Student: A methionine on a helix sits between two aspartates at this site on a DUF4188 domain-containing protein from a Candidatus Bathyarchaeota archaeon. The target sequence is: MKVVFDGYWIWLLSEEKPSYRITGKYLFFSEDMDRLIRIATNEIENHGFHRAKVNLHLLEGQTEHVLCLYYMDDSRKHELAERNRQEYGVKYRYWKSDEATLKGQYSKEFLNKLTEFERKHFTSRKNHHVRPKSRRIER

The starting nanobody, numbered sequentially rather than by antibody convention, is: QVQLQESGGGLVQPGGSLRLSCAASGSISSISTSGWYRQAPGKQRELVAAIFVIGIIVYADSVKGRFTISRDNAKNTVYLQMNSLKPEDTAVYYCTARVSKAGPHYWGQGTQVTVSS

Co-folded model of the target and the binder:
């Protein structure tokens, strides 16, 4: 597993590329960032996930960090809900599609800052890239 | 209530080494996420390295392979070993740490590192 920092997100990436196309993410929230990092690590190492991110810094008015656990579809939402209840015990959201993200909501500036490694490992074996909306970059 | 105190900064020639220490004192249960930032004159503060309670470490690309972050939880101390120093590493280095799972990040006052030929 590799860990990369892009200036806002801590990315956790499996060494192996996913065999599937990423289309969205599961969300976990906690005031305890280390707990979210541990969840991401366990899901990547033991449960067939390949990419996750956690914000290092909280924006003004926020009290919780967010873990985005990326996957191909929402088919694992109940599995993750059960594992969260039994093992993690944090706030959990089912699924959020990244279709709007994949359709070009990220700025060119942000994409130029992502490493080539991160782009290749964020999506399937096609060279897709993630374009985050830059509300946290907005002043 | 909580203080972070940096030490180990100073003047060094290019290619030299320094070891920074950051000791946490006061009302502490444990150090969790901790790290080092630096700020050169006229520049924004930037992350140098961070270490998490489970041992995951992040480095800035500019310091990978030259700098090593470590932590001694028994002493509530975070270290930054800086090797192969370059003039571009000249900055004030700030320690940051969370001393509880849900608390704020604390910051030290900074220690000057100057790399000059």
């Amino acid at each position: 597993m590799k860990v990369v920092f892009d200036g806002y997100w801590i990315w956790l990436l499996s060494e192996e590329k996913p065999s599937y196309r990423i289309t969205g993410k599961y969300l976990f929230f906690s005031e305890d960032m280390d707990r979210l990092i541990r969840i991401a690590t366990n899901e990547i190492e033991n449960h067939g996930f390949h990419r996750a991110k956690v914000n290092l810094h909280l924006l003004e008015g926020q009290t919780e960090h967010v873990l985005c656990l990326y996957y191909m579809d929402d088919s694992r939402k109940h599995e993750l809900a059960e594992r969260n209840r039994q093992e993690y015990g944090v706030k959990y959201r089912y699924w959020k599609s990244d279709e709007a993200t994949l359709k070009g909501q990220y700025s060119k500036e942000f994409l130029n800052k992502l490493t080539e490694f991160e782009r290749k490992h964020f999506t399937s074996r096609k060279n897709h890239h993630v374009r985050p909306k830059s509300r946290r970059i907005e002043r | 209530q909580v203080q972070l105190q940096e030490s180990g900064g100073g003047l060094v020639q290019p290619g030299g080494s320094l070891r920074l220490s950051c000791a946490a004192s006061g009302s502490i249960s444990s150090i969790s996420t901790s790290g080092w930032y630096r700020q050169a004159p006229g520049k924004q503060r930037e992350l140098v390295a961070a270490i998490f309670v489970i041992g995951i470490i992040v480095y800035a690309d500019s310091v990978k392979g030259r700098f090593t972050i470590s932590r001694d939880n028994a002493k509530n101390t975070v270290y930054l070993q800086m090797n192969s120093l370059k003039p571009e590493d000249t900055a004030v280095y700030y320690c940051t740490a969370r001393v509880s799972k849900a608390g704020p990040h604390y910051w030290g006052q900074g220690t000057q590192v100057t790399v000059s030929s």

How do they meet?

Tutor: The binder's CDR2 covers that methionine, Met33, and nearby hydrophobic residues, while CDR1 and CDR3 approach the target's acidic Glu31, Asp32 and Asp34. All structures and outcomes here are computed, with no experiment behind them. Each design is compared with the best so far, the reference.

Student: Is Phe52 to Asn with Arg98 to Leu an upgrade or a downgrade?

Tutor: A predicted downgrade. Phe52 nestles among target Ile10, Met33, Ile37 and Leu56, while Arg98 hydrogen-bonds to target His65 and the Glu31 backbone. The variant has no reliable pose, plausibly because both the hydrophobic ring and the polar tip are gone.

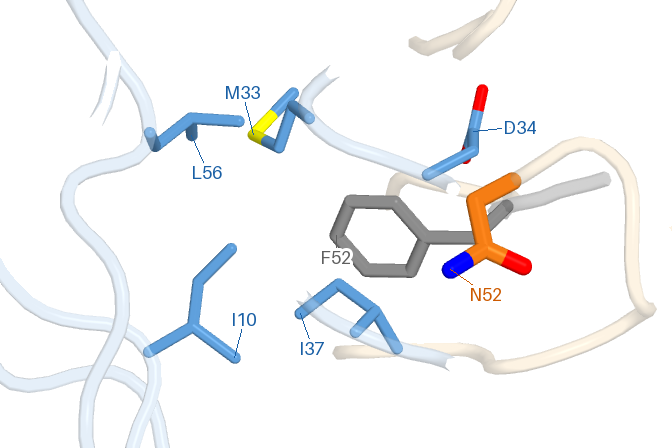
Phe52 to Asn, overlaid on the reference pose near Met33 and Ile37, with the old side chain gray, the new orange and target residues blue. Here and below, any dashes link polar atoms that lie close in one sampled model; the description keeps to bonds found in a majority of the models.

Student: Does Phe52 to Tyr with Lys101 to Ser raise, lower or preserve binding?

Tutor: It lowers predicted binding. Lys101 lies against target Asp32, though near the like-charged Arg35. Serine shortens that reach, and tyrosine brings a hydroxyl into hydrophobic surroundings. Either could matter, but the new placement is uncertain.

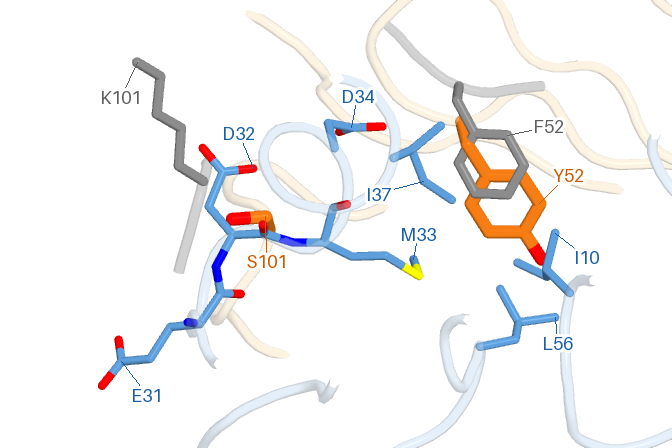
Phe52 to Tyr and Lys101 to Ser, overlaid on the reference pose near target Asp32, Met33 and Ile37.

Student: Would I regret ordering Phe52 to Tyr with Ile54 to Leu?

Tutor: Probably; predicted binding gets worse. Ile54 rests on target Ile37 and Arg38. Both replacements look conservative, yet no trustworthy pose emerges, and their effects cannot be separated.

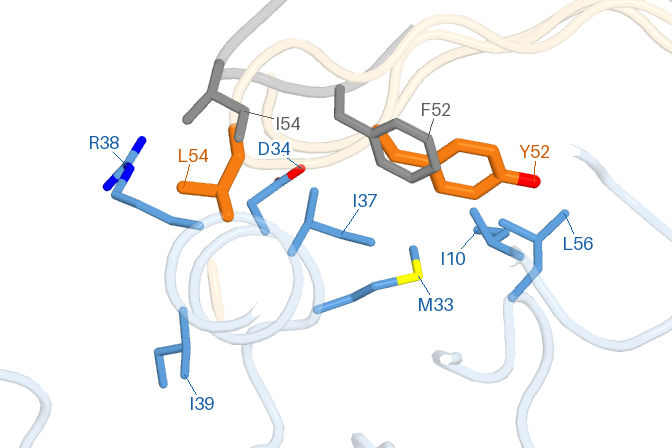
Phe52 to Tyr and Ile54 to Leu, overlaid on the reference pose near target Met33, Ile37 and Arg38.

Student: Ser32 to Val, Phe52 to Tyr and Ile56 to Gln: upgrade or downgrade?

Tutor: A large predicted downgrade. Ser32 only grazes target Asp34, but Ile56 covers target Met1 and Val3. Making two hydrophobic contacts more polar may be why this design finds no convincing fit.

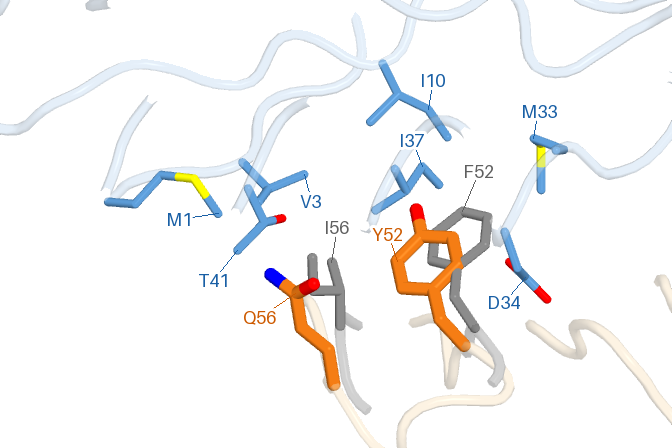
Phe52 to Tyr and Ile56 to Gln, with target Met1, Val3, Ile10 and Met33.

Student: What do Ile56 to Asp and Val58 to Pro do to binding?

Tutor: They are predicted to lower it. The original pair covers target Met1, Val3 and Phe5. The new contacts are unresolved, but aspartate would put charge against a greasy patch, and proline could distort the binder's backbone.

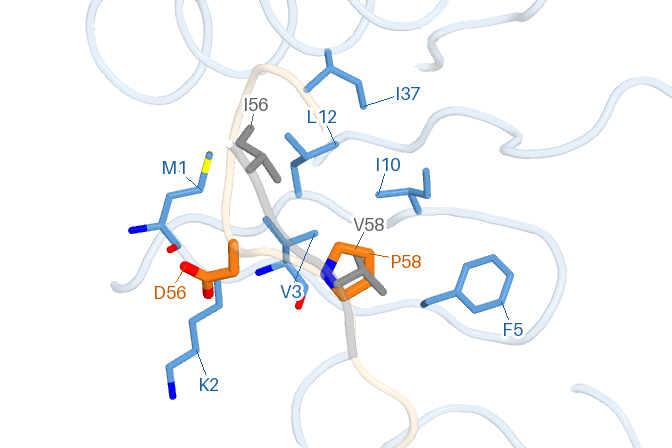
Ile56 to Asp and Val58 to Pro, overlaid on the reference pose near target Met1, Val3 and Phe5.

Student: Would I regret Ile54 to Trp with Ala102 to His?

Tutor: Probably; expected binding weakens. Ile54 sits against the target helix and Ala102 against target Glu31. Bulky rings might crowd either spot, though there is no dependable pose to check.

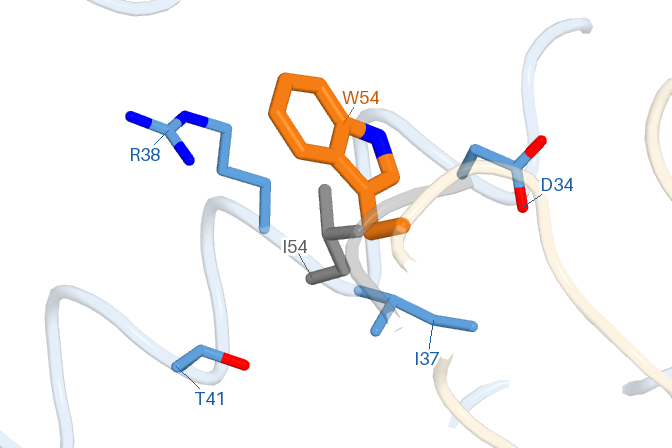
Ile54 to Trp, with target Ile37, Arg38 and Thr41.

Student: Are Thr33 to Asn, Val53 to Arg and Ala102 to Glu a step up or down?

Tutor: Down, by prediction. Thr33 and the Val53 backbone both hydrogen-bond to target Asp34. The variant cannot be placed reliably. Charge repulsion is one possibility, with arginine near target Arg38 and glutamate near target Glu31.

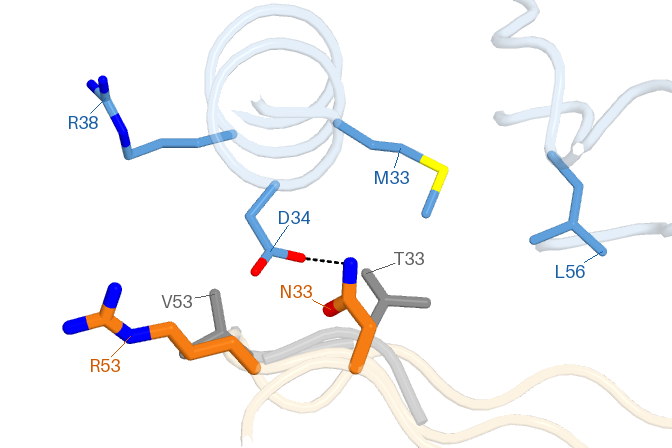
Val53 to Arg and Thr33 to Asn, with target Met33, Asp34 and Arg38.

Student: Do Phe52 to Tyr, Val53 to Tyr and Lys101 to Arg raise, lower or preserve binding?

Tutor: They lower modelled binding. Arginine keeps the charge beside target Asp32, but the tyrosines add polarity near target Met33 and bulk near Asp34. A poorer fit there is only an inference, since the pose is doubtful.

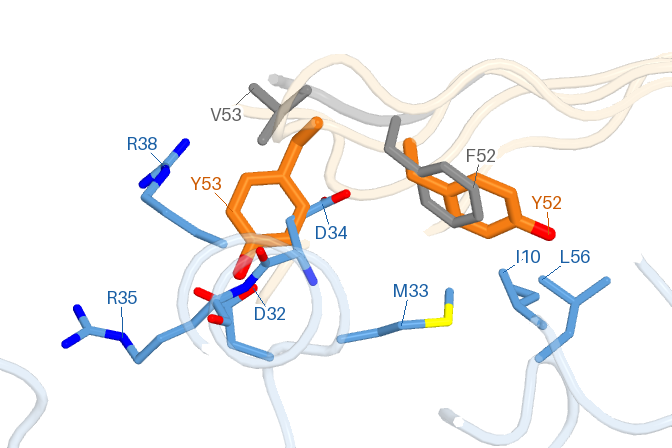
Phe52 to Tyr and Val53 to Tyr, overlaid on the reference pose near target Met33, Asp34 and Arg38.

Student: Would I regret Ile54 to Leu with Gly103 to Leu?

Tutor: No, predicted binding improves greatly, and this becomes the reference. Leu54 keeps target Arg38 and trades Ile37 for Thr41. Leu103 lies against target Glu31 and Asp32, where glycine makes no lasting contact. Binder Val53 gains target Ile37 and Arg38 but loses its backbone hydrogen bond, while binder Val58 and Lys101 leave target Val3 and Asp32, respectively. The new packing presumably outweighs those losses, though neither replacement earns sole credit.

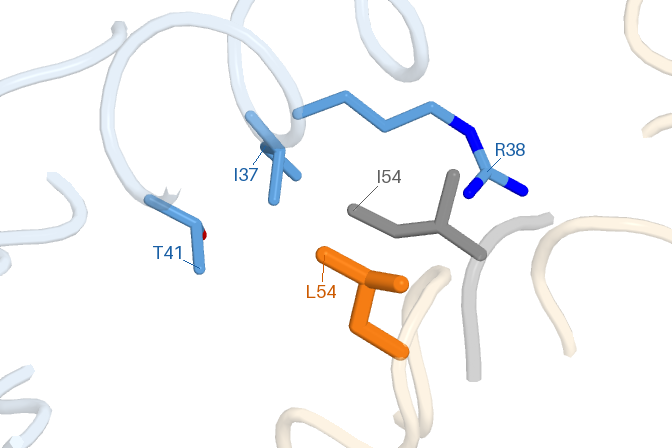
Ile54 to Leu, with target Ile37, Arg38 and Thr41.

Student: Leu54 to Ile, Arg98 to Ile and Leu103 to Tyr: upgrade or downgrade?

Tutor: A large computed downgrade. Ile54 retreats from target Thr41 to Ile37, and Tyr103 leaves the acidic pair for target Leu58. Binder position 98 makes little contact either way. Binder Val53 also loses target Ile37 and Arg38, and Phe52 loses target Leu56, suggesting that CDR2 sits less snugly.

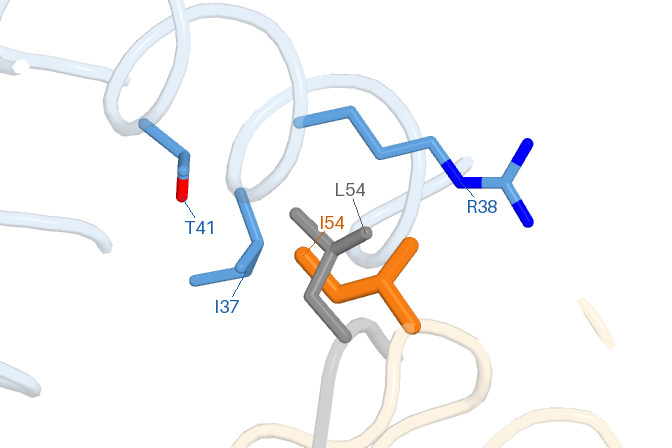
Leu54 to Ile, with target Ile37, Arg38 and Thr41.

Student: Which way does Thr33 to Ser with Val58 to Ile move binding?

Tutor: It raises predicted binding, and both replacements join the reference. Ile58 keeps valine's contact with target Phe5 and also reaches Ile10 and Leu56. Ser33 only brushes target Asp34, where threonine forms a hydrogen bond. Fuller hydrophobic packing seems the likelier benefit, but it is not tested alone.

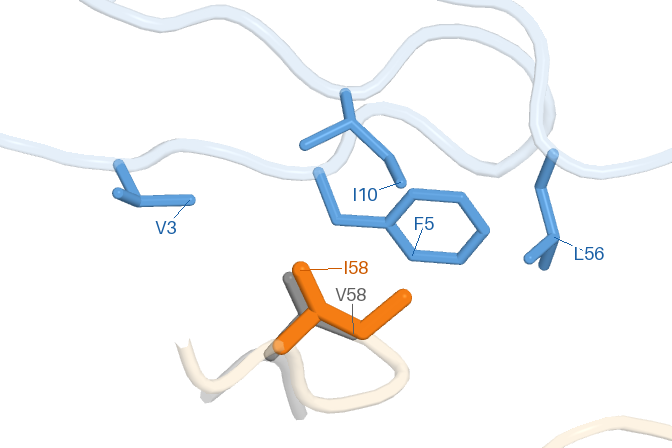
Val58 to Ile, with target Phe5, Ile10 and Leu56.

Student: Would I regret Leu54 to Ile with Ile58 to Leu?

Tutor: Probably; predicted binding gets much worse. Leu58 keeps target Ile10 but loses Phe5 and Leu56, and Ile54 again gives up target Thr41. Binder Phe52 also loses target Ile10 and Leu56. These replacements change branching without changing size, so shape appears to matter.

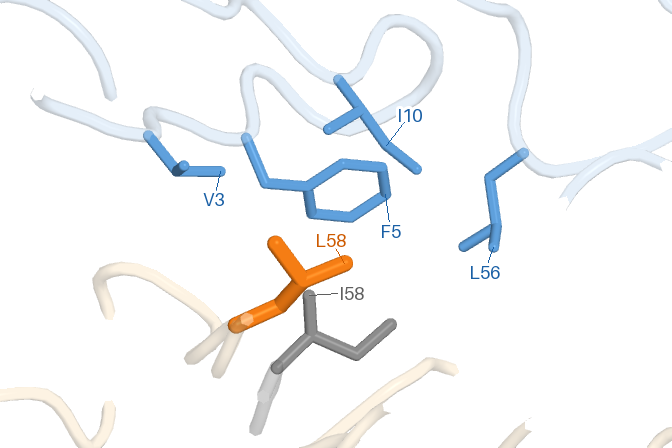
Ile58 to Leu, with target Phe5, Ile10 and Leu56.

Student: Is Ser32 to Trp with Ala102 to Tyr an upgrade or a downgrade?

Tutor: A predicted downgrade. In this reference, Ser32 hydrogen-bonds to target Asp34, whereas tryptophan merely skims the surface. Neither residue at binder position 102 holds a contact. The lost bond may contribute, although binder Arg98 gains a salt bridge to target Asp32.

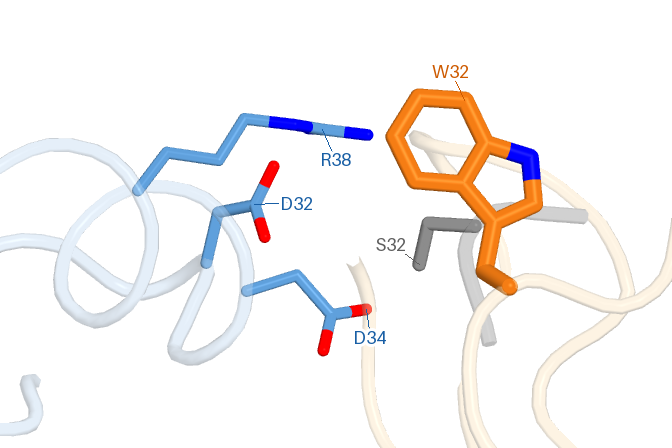
Ser32 to Trp, with target Asp32, Asp34 and Arg38.

Student: Does Arg98 to Asn with Ser100 to Val raise, lower or preserve binding?

Tutor: It lowers expected binding. Asn98 loses arginine's contact with target Met33. Binder Val99 takes up that methionine, and Val100 settles on target Glu31, where serine only grazes Asp32. But binder Tyr37 loses its hydrogen bond to target His57, and CDR2 loses packing at target Met1 and Arg38. Rearranging CDR3 may carry costs elsewhere.

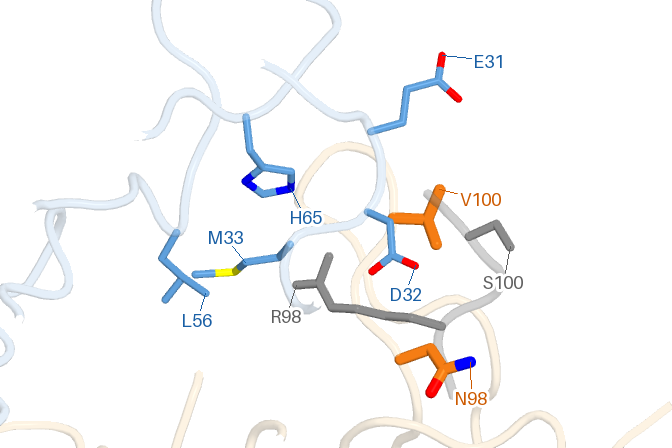
Arg98 to Asn and Ser100 to Val, with target Glu31, Asp32 and Met33.

Student: Would I regret Ser32 to Pro, Phe52 to Tyr and Ile56 to Tyr?

Tutor: Probably; modelled binding falls sharply. Proline removes the hydroxyl available to target Asp34, and the tyrosines bring polar tips toward target Met33 and Val3. With no credible pose, the cause stays open.

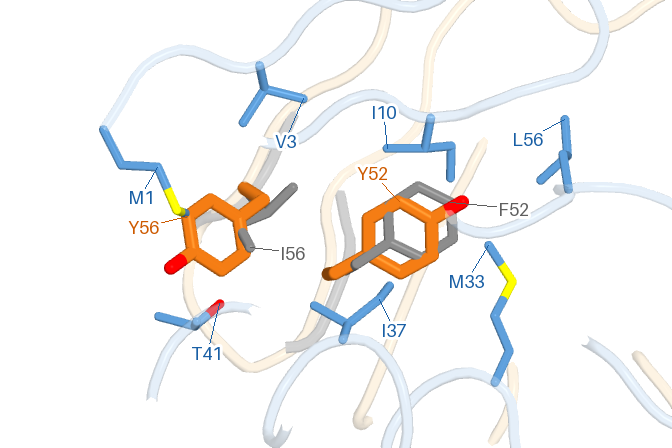
Phe52 to Tyr and Ile56 to Tyr, overlaid on the reference pose near target Val3, Met33 and Ile37.

Student: Tyr59 to Leu with Arg98 to Met: upgrade or downgrade?

Tutor: A large predicted downgrade. Met98 still touches target Met33 but lacks a positive charge for the nearby acids. Leu59 loses a faint contact with target Phe5, and binder Leu47 and Ile58 both leave target Leu56. Perhaps Tyr59 supports its neighbours; the direct contacts hardly explain such a drop.

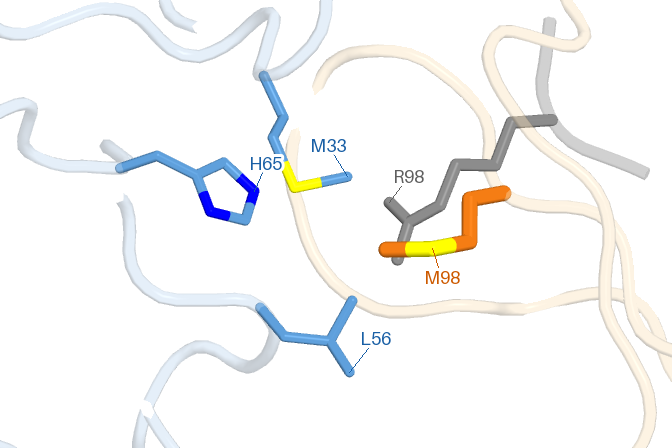
Arg98 to Met, with target Met33, Leu56 and His65.

Student: What do Ser32 to Lys, Ile56 to Val and Pro104 to Thr do to binding?

Tutor: They raise predicted binding, and all are kept. Val56 retains target Val3 and exchanges Met1 for Ile37. Lys32 gives up serine's hydrogen bond, and Thr104, like proline, has no stable contact. The benefit may be indirect: binder Arg98 now forms salt bridges with target Asp32 and Asp34, and binder Val53 regains its backbone hydrogen bond to the latter.

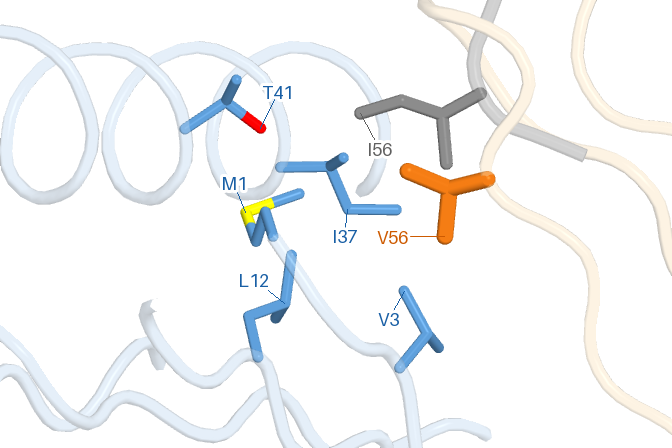
Ile56 to Val, with target Met1, Val3 and Ile37.

Student: Which design is best overall?

Tutor: That one, with a confidently modelled interface and predicted binding far better than the start. It carries Lys32, Ser33, Leu54, Val56, Ile58, Leu103 and Thr104, and reads: QVQLQESGGGLVQPGGSLRLSCAASGSISSIKSSGWYRQAPGKQRELVAAIFVLGVIIYADSVKGRFTISRDNAKNTVYLQMNSLKPEDTAVYYCTARVSKALTHYWGQGTQVTVSS

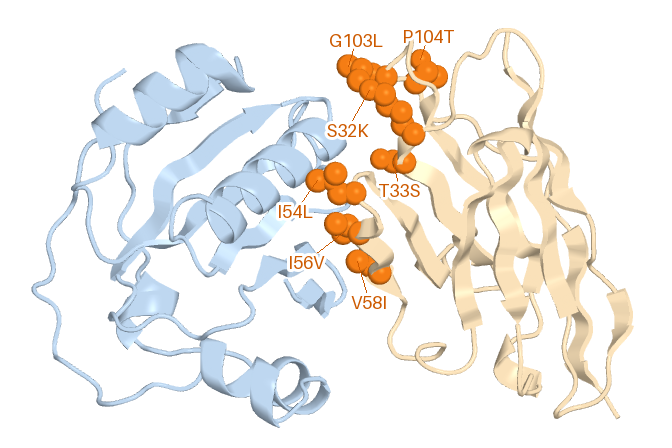
The whole final complex, with the target pale blue, the binder pale orange and side chains that differ from the start as orange spheres.

Student: What does this target want from a binder?

Tutor: The predictions favor a closely fitted hydrophobic CDR2: Phe52 on target Met33 and its neighbours, Val53 and Leu54 along the helix, Val56 on target Val3 and Ile37, and Ile58 across target Phe5, Ile10 and Leu56. The framework's Leu47 extends that patch, and its Tyr37 hydrogen-bonds to target His57.

At the acidic edge, they favor a positive Arg98, a small hydroxyl at binder position 33, which hydrogen-bonds to target Asp34 in the final model, and Leu103 against target Glu31 and Asp32.

They disfavor polar groups or extra bulk in the CDR2 patch, swapping the branching of Leu54 and Ile58, and removing Arg98. Every design with Tyr52 also fares worse. Because the replacements always come in groups, these are patterns rather than verdicts on single residues.